# Fitting a nanobody to a Pirellulaceae protein

How does a binder grip a surface where acidic side chains sit among aromatic rings and greasy patches? Covering nonpolar atoms is usually favorable, but taking water away from a charge has a cost unless a partner replaces it. That is the problem posed by this site on a carboxypeptidase regulatory-like domain-containing protein from Pirellulaceae.

The target: MLPRIWLILLVASSAISLGCTQENSEPTRVDVSGEVMIDGKPLPKGFIYFKTIAEGVIDSTEIVDGKYAGQVEPGSRRVEIVAYRPVSGGTPGMDASEENYIPTKYNLESELTADVLTTGPNTFQFEVTSK

The starting binder, a 122-residue nanobody: EVQLVESGGGLVQPGGSLTLSCAASGSTFSSYSMAWYRQAPGKKRELVAGIGPYGRTSYMDSVKGRFTISRDNAKNSVYLQMNSLRAEDTAVYYCAAVRPSDRINSDDYDYWGQGTLVTVSS

Predicted complex (target, then binder):
């Protein structure tokens, strides 16, 4: 049973190097941030994924106005980027259909990577194209 | 290729709940869009819910708020949680998969399970 003193230290909102829990054997997540451009312009809305395929580890965060910030496990991470737009038409009686308009070379078939460091800073920029 | 096996169907009273499961085989499950369809006697098969490889979902209007589709890529499984069941939900439910594509509201599914019967009757 973890002592209550440990929990109090987490509430102090100290720098990451001060507070968290490396003794618990749970993977530590670290801050990442950056920008995603599509065709030279900020991606208005989308999602960025950081994956370690061999271990089944998936972290993600939203992209808004070309910017993202979140917490992910450190290591060599596969990066996948998606964004959705409405499609006209669809099955009658279903809620609105959306499609991923980011080419599969940036998601399902991605070779994008990020080397996420335990001590940071972890800032990664990505440029994708719609074609 | 993908093989799909549904389970969890049965007889339930109106207002009851069931969870359907679909176990998939194949190394590419995580890249497939998955769906649940249903077919009542004498009716056309209809799309109930779909889920993409990145977890986006779509629901038929009559089940929205009552049914939840989910997937667990580690277990190669898709689920349909059905709550507040009604007599009109009686049907054979089918799991379906489409080749790697992030499109969840499509009629173009490549693989189908055998179906599991759900009967909602008082």
């Amino acid at each position: 049973m973890l002592p209550r003193i440990w929990l109090i230290l987490l509430v102090a909102s100290s720098a990451i190097s001060l507070g968290c829990t490396q003794e618990n054997s749970e993977p530590t997540r670290v801050d990442v941030s950056g920008e995603v451009m599509i065709d030279g312009k900020p991606l208005p809305k989308g999602f960025i994924y950081f994956k370690t395929i061999a271990e089944g580890v998936i972290d993600s965060t939203e992209i808004v106005d070309g910017k993202y910030a979140g917490q992910v496990e450190p290591g060599s991470r596969r990066v996948e980027i998606v964004a959705y737009r409405p499609v006209s038409g669809g099955t009658p009686g279903m809620d609105a259909s959306e499609e991923n308009y980011i080419p599969t070379k940036y998601n399902l078939e991605s070779e994008l990577t990020a080397d996420v460091l335990t001590t940071g800073p972890n800032t990664f920029q990505f440029e994708v194209t719609s074609k | 290729e993908v093989q799909l096996v549904e389970s969890g169907g049965g007889l339930v009273q109106p207002g009851g709940s069931l969870t359907l499961s679909c176990a998939a085989s194949g190394s590419t499950f995580s890249s497939y869009s998955m769906a649940w369809y249903r077919q009542a006697p004498g009716k056309k098969r209809e799309l109930v819910a779909g889920i993409g490889p990145y977890g986006r979902t779509s629901y038929m209007d009559s089940v929205k708020g009552r049914f939840t589709i989910s997937r667990d890529n580690a277990k190669n499984s898709v689920y349909l949680q059905m709550n507040s069941l009604r007599a009109e939900d009686t049907a054979v439910y089918y799991c379906a998969a489409v080749r790697p594509s992030d499109r969840i509201n499509s009629d173009d599914y490549d693989y189908w399970g055998q179906g599991t019967l759900v009967t909602v009757s008082s």

All structures here are computer models, and all effects on binding are predicted from them rather than measured. Numbering is sequential along each chain, not an antibody scheme. Each variant is built on, and compared with, the best so far: the working design.

## R103Y

Arg103, in the binder's CDR3 loop, has no steady contact with the target. Would tyrosine give a firmer hold? No, the predicted hold is weaker. The variant has no reliable modelled position on the target, so the cause is unclear.

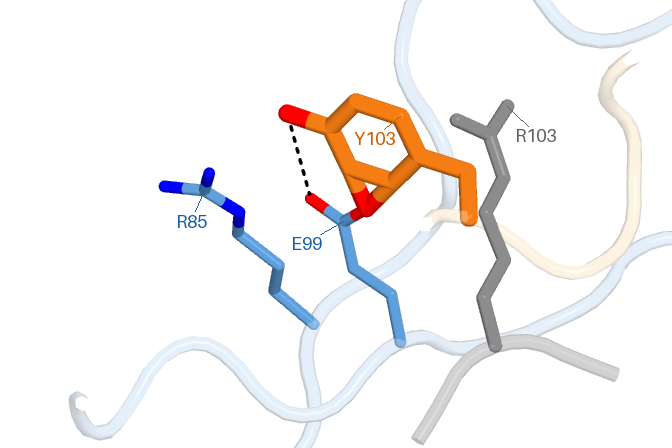
R103Y near target Arg85 and Glu99, with the old side chain gray, the new one orange and target residues blue. The close-ups each come from a single predicted structure, whose polar contacts are dashed; a bond that most other predictions lack is treated as absent in the text.

## R56H and Y59D

In the binder's CDR2, Arg56 rests against target Tyr84 and forms a salt bridge with Glu98, while binder Tyr59 hydrogen-bonds through its backbone to target Asp95. Does this pair improve, impair or maintain binding? It likely impairs it. The new geometry is uncertain, but a more negative loop may suit these acidic partners poorly.

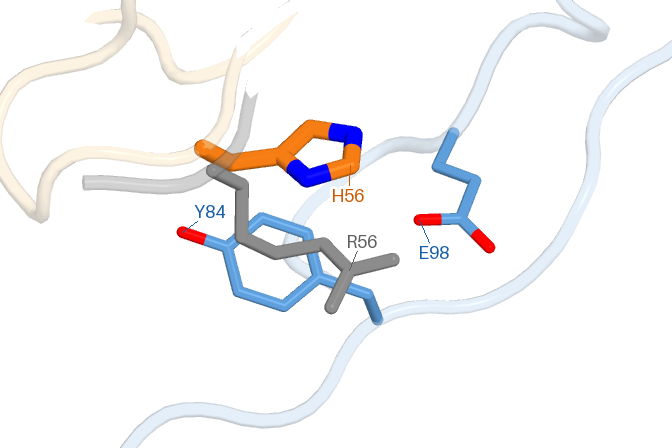
R56H beside target Tyr84 and Glu98.

## D102V and N105Y

In CDR3, Asp102 hydrogen-bonds to target Tyr84 and Asn100, and binder Asn105 to target Ser97. True or false: these substitutions strengthen binding? False; predicted binding weakens. No dependable structure emerges, though valine's side chain cannot make aspartate's hydrogen bonds.

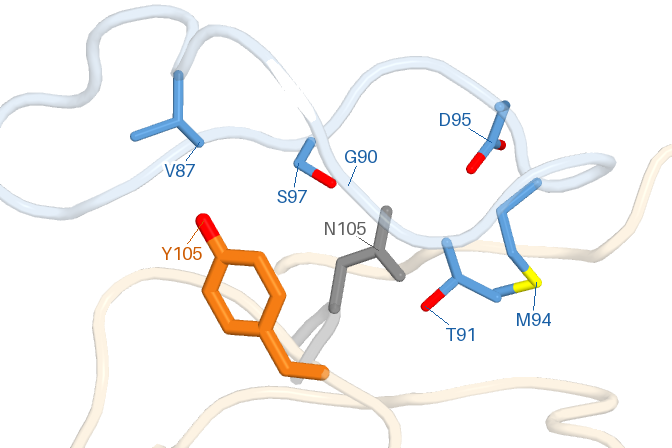
N105Y overlaid on the working design's pose, near target Thr91, Met94 and Ser97.

## Y54L and Y59W

CDR2's Tyr54 nestles among target Tyr49, Val82, Asn107 and Leu108 and hydrogen-bonds to Glu80. Binder Tyr59 holds target Asp95 through its backbone. Would replacing both tighten the grip? No, the computed grip is far weaker. The placement is uncertain, but losing the ring and hydroxyl at position 54 may contribute.

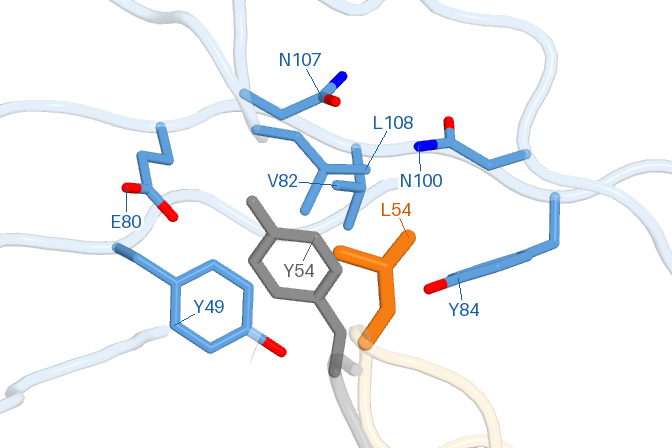
Y54L overlaid on the working design's pose, among target Tyr49, Glu80 and Val82.

## S31L and S106T

CDR1's Ser31 only grazes target Leu108, and CDR3's Ser106 has no steady partner. Does enlarging both help, hurt or change nothing? It likely hurts a great deal. The variant cannot be placed reliably, and the sparse original contacts do not explain the loss.

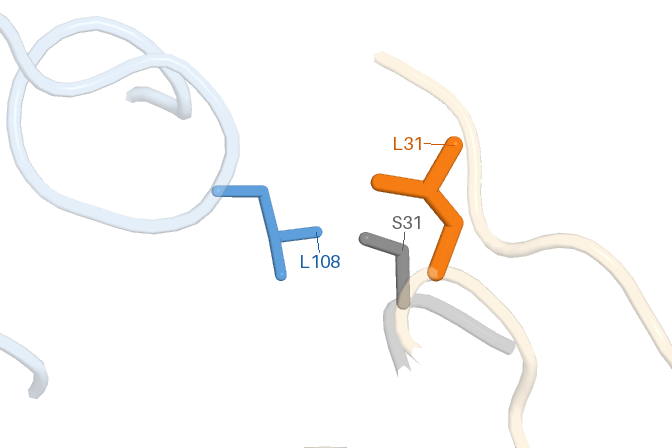
S31L overlaid on the working design's pose, near target Leu108.

## Y54H and D102L

Binder Tyr54 hydrogen-bonds to target Glu80, and binder Asp102 to target Tyr84 and Asn100. True or false: histidine and leucine do better? False; predicted binding is much weaker. Two polar anchors may be disturbed together, but there is no trustworthy structure, and neither substitution can be singled out.

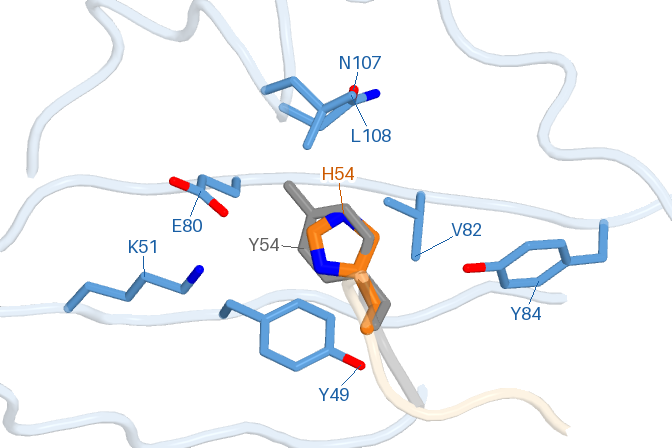
Y54H overlaid on the working design's pose, near target Tyr49, Glu80 and Leu108.

## Y54W and R56I

Binder Tyr54 and Arg56 each engage a target glutamate, Glu80 and Glu98 respectively. Would greasier side chains hold more firmly? No, far less firmly in the prediction. The new contacts are unresolved, though isoleucine cannot keep the salt bridge.

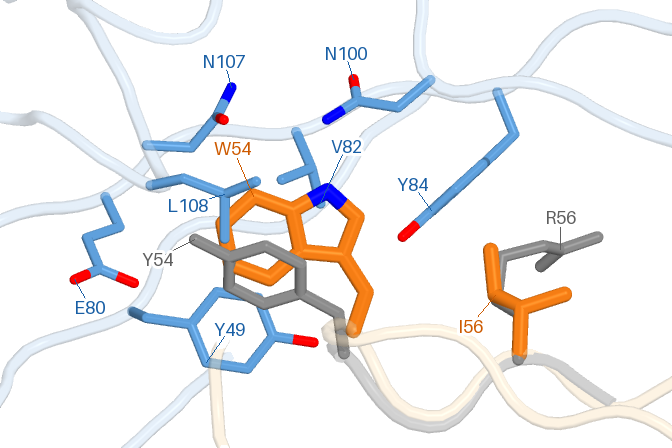
Y54W and R56I overlaid on the working design's pose, near target Tyr49, Glu80 and Tyr84.

## R56E

This substitution reverses the charge of binder Arg56, the partner of target Glu98. Does binding rise, fall or hold? It likely falls sharply. The model settles on no clear arrangement, but repulsion between two carboxylates is a plausible cause.

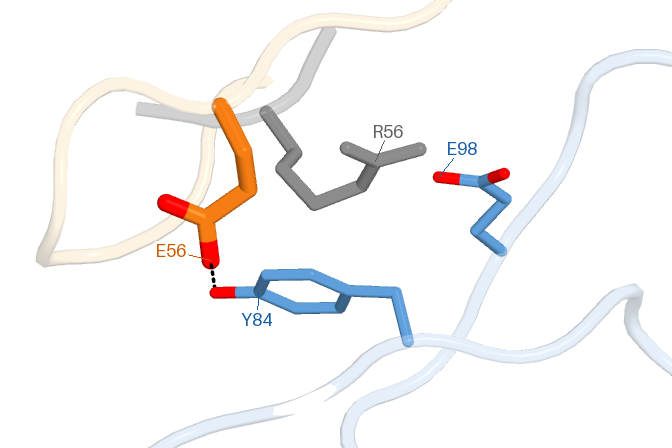
R56E beside target Tyr84 and Glu98.

## S33T

Ser33, in CDR1, makes no lasting contact with the target. True or false: threonine's extra methyl group strengthens binding? True, predicted binding improves, and S33T enters the working design. Thr33 has no steady target partner either, so contacts do not explain the gain. Its branched side chain may help hold the binder's loops in shape.

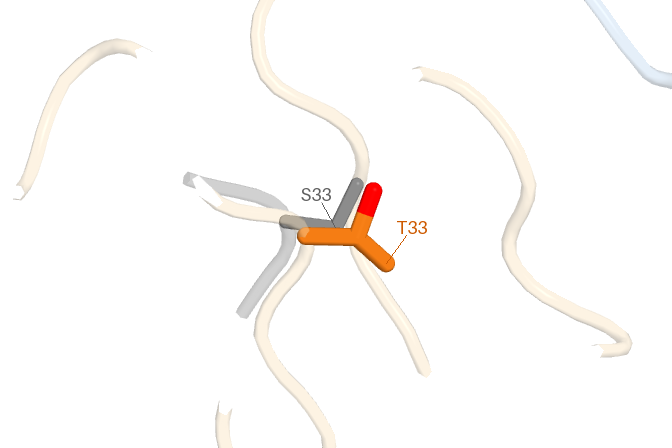
S33T, with no target residue close enough to draw.

## Y54W

Tryptophan now comes alone, replacing binder Tyr54 against target Tyr49, Glu80, Val82, Asn107 and Leu108. Would the larger ring grip better? No, the modelled grip is far weaker. Trp54 keeps all those partners, including the hydrogen bond to Glu80, and adds a backbone hydrogen bond with Tyr49. The contacts leave the loss unexplained, though the site may fit tyrosine's shape more comfortably.

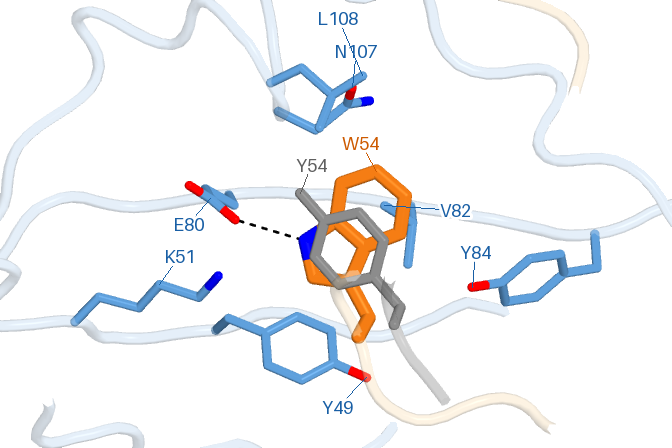
Y54W among target Tyr49, Glu80, Val82 and Leu108.

## D102N

Binder Asp102 hydrogen-bonds to target Tyr84 and Asn100, and now also pairs backbones with Asn100. Does its neutral look-alike improve, impair or maintain binding? It likely impairs it. Asn102 loses those bonds and merely brushes target Glu99, suggesting that the network depends on a carboxylate's two accepting oxygens.

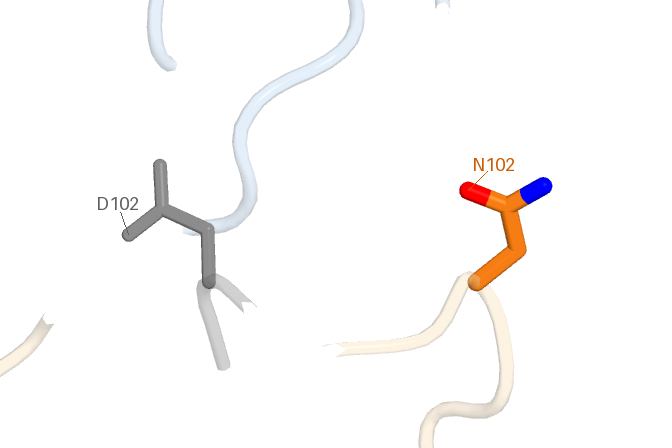
D102N with the earlier binder overlaid on the new pose and no target residue close enough to draw.

## P53W and D102K

CDR2's Pro53 leans on target Leu108, while binder Asp102 holds target Tyr84 and Asn100. True or false: these larger residues strengthen binding? False; computed binding drops steeply. No convincing complex emerges, and added bulk, reversed charge or both could be responsible.

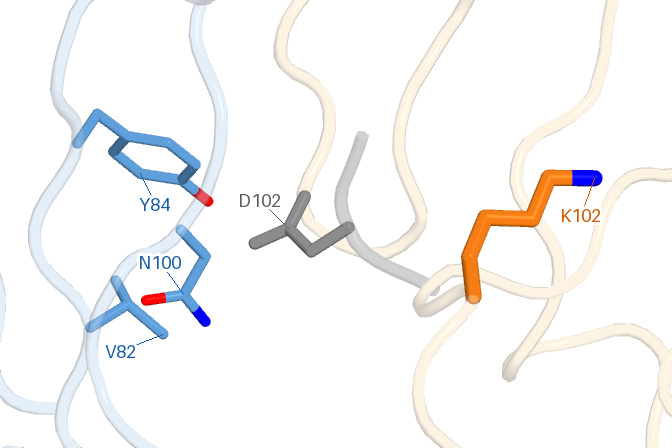
D102K overlaid on the working design's pose, near target Val82, Tyr84 and Asn100.

## R56I

Binder Arg56 both lies against target Tyr84 and pairs with Glu98. Would isoleucine alone hold on more firmly? No, the predicted hold loosens. Ile56 still touches both residues but makes no salt bridge, which suggests that the charge matters beyond simple packing.

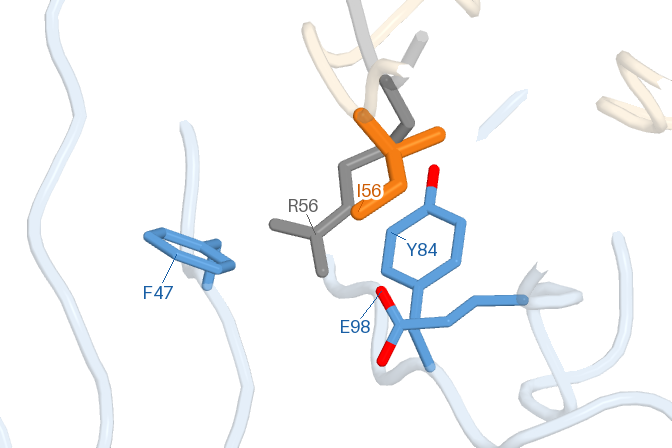
R56I near target Phe47, Tyr84 and Glu98.

## R56K and D102F

Lysine replaces binder Arg56 opposite target Glu98, and phenylalanine replaces binder Asp102 beside target Tyr84 and Asn100. Is binding better, worse or unchanged? Likely worse. Lys56 keeps the salt bridge, Phe102 meets target Asn100 and Leu108, and binder Asn105 gains contact with target Gly90 and Met94. The missing hydrogen bonds at position 102 are a plausible cause, though lysine is not tested alone.

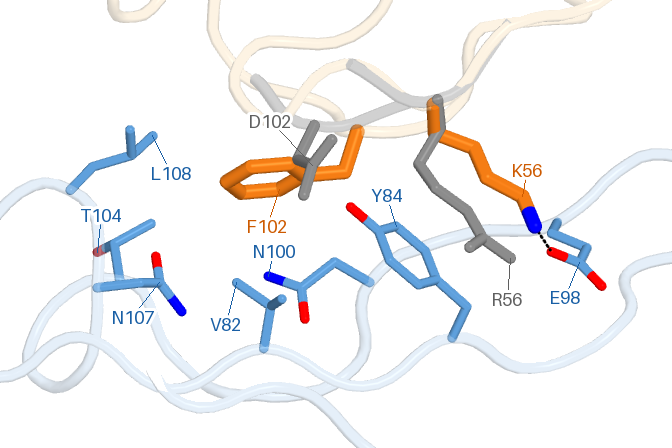
R56K and D102F near target Tyr84, Glu98, Asn100 and Leu108.

## P100F and R103N

CDR3's Pro100 just reaches target Leu108, and in the current working design binder Arg103 forms a salt bridge with target Glu99. True or false: replacing both strengthens binding? True, predicted binding improves, and both substitutions are kept. Phe100 lies against target Leu108 and Glu109, while Asn103 only skims target Glu99. The added packing may outweigh the lost salt bridge, but the two effects cannot be separated.

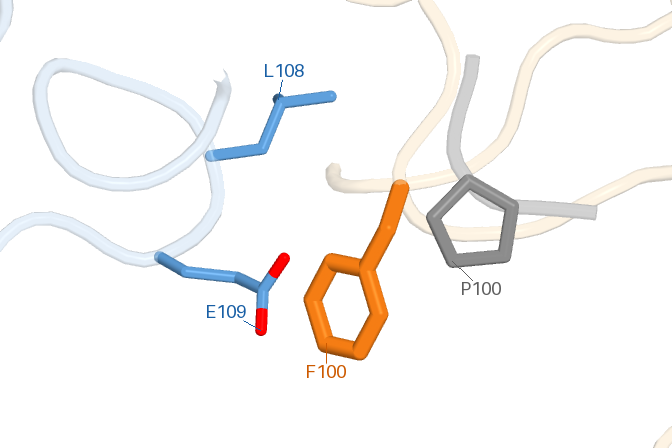
P100F beside target Leu108 and Glu109.

## F100L and N103Y

Binder Phe100 covers target Leu108 and Glu109, while binder Asn103 hardly meets target Glu99. Would leucine and tyrosine hold more firmly? Yes, according to the model, and both join the working design.

Leu100 keeps the same partners, and Tyr103 settles against target Val87 and Glu99. Binder Asp102 regains its backbone bond with target Asn100, and binder Asn105 its packing against target Ser97, so the whole loop may sit better. Tyrosine at 103 fares poorly in the starting design, which suggests that its value depends on the surrounding sequence.

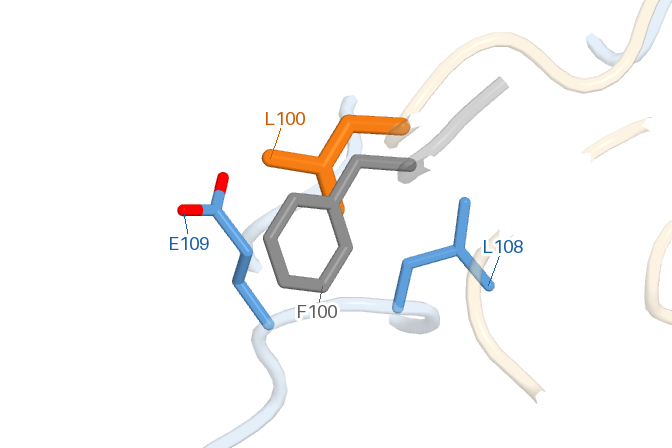
F100L beside target Leu108 and Glu109.

## S58D and S101T

CDR2's Ser58 hydrogen-bonds to target Asp95, and CDR3's Ser101 grazes target Leu108. Does this pair improve, impair or maintain binding? It likely impairs it. Thr101 still only grazes Leu108. Asp58 touches target Met94 but brings a negative charge close to Asp95, as binder Asp61 now does too. Binder Tyr59 loses its backbone bonds to Asp95, and binder Asn105 its contact with target Thr91. Repulsion may be displacing this target loop.

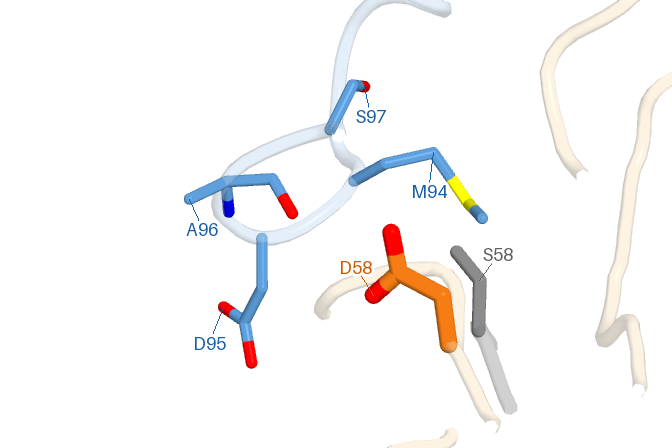
S58D near target Met94, Asp95 and Ser97.

## S33T, P100L and R103Y together

The best design carries these three substitutions. It has a confidently modelled interface and is predicted to bind far better than the start.

Its sequence: EVQLVESGGGLVQPGGSLTLSCAASGSTFSSYTMAWYRQAPGKKRELVAGIGPYGRTSYMDSVKGRFTISRDNAKNSVYLQMNSLRAEDTAVYYCAAVRLSDYINSDDYDYWGQGTLVTVSS

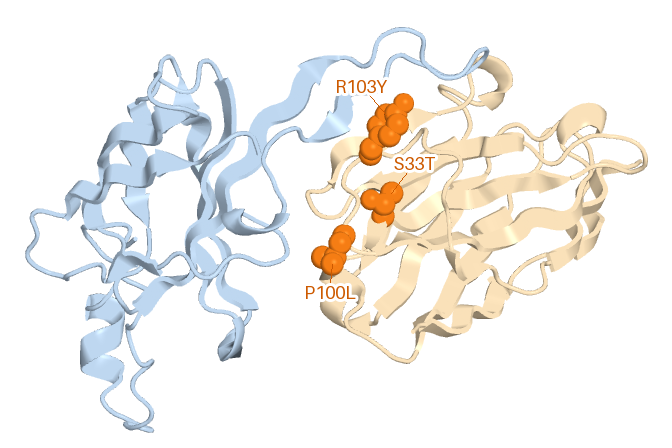
The final complex, with the target pale blue, the binder pale orange and side chains that differ from the start as orange spheres.

In CDR2, the predictions favor tyrosine at 54, combining ring packing with a hydrogen bond to target Glu80, and arginine at 56, offering a positive charge to target Glu98. Target Asp95 is held by the binder's small, neutral Ser58, the backbone of Tyr59 and the positive framework residue Lys64, while binder Leu47 and Asp61 support the same target loop.

In CDR3, they favor aspartate at 102 for its hydrogen bonds, flanked by the packing pair Leu100 and Tyr103. Threonine is preferred to serine at binder position 33, despite having no steady target contact.

They disfavor acidic side chains facing target Asp95 or Glu98, a bulkier ring at binder position 54, and the loss of charge at binder positions 56 or 102. The modelled target is best served by a binder that preserves these polar anchors and adds packing around them.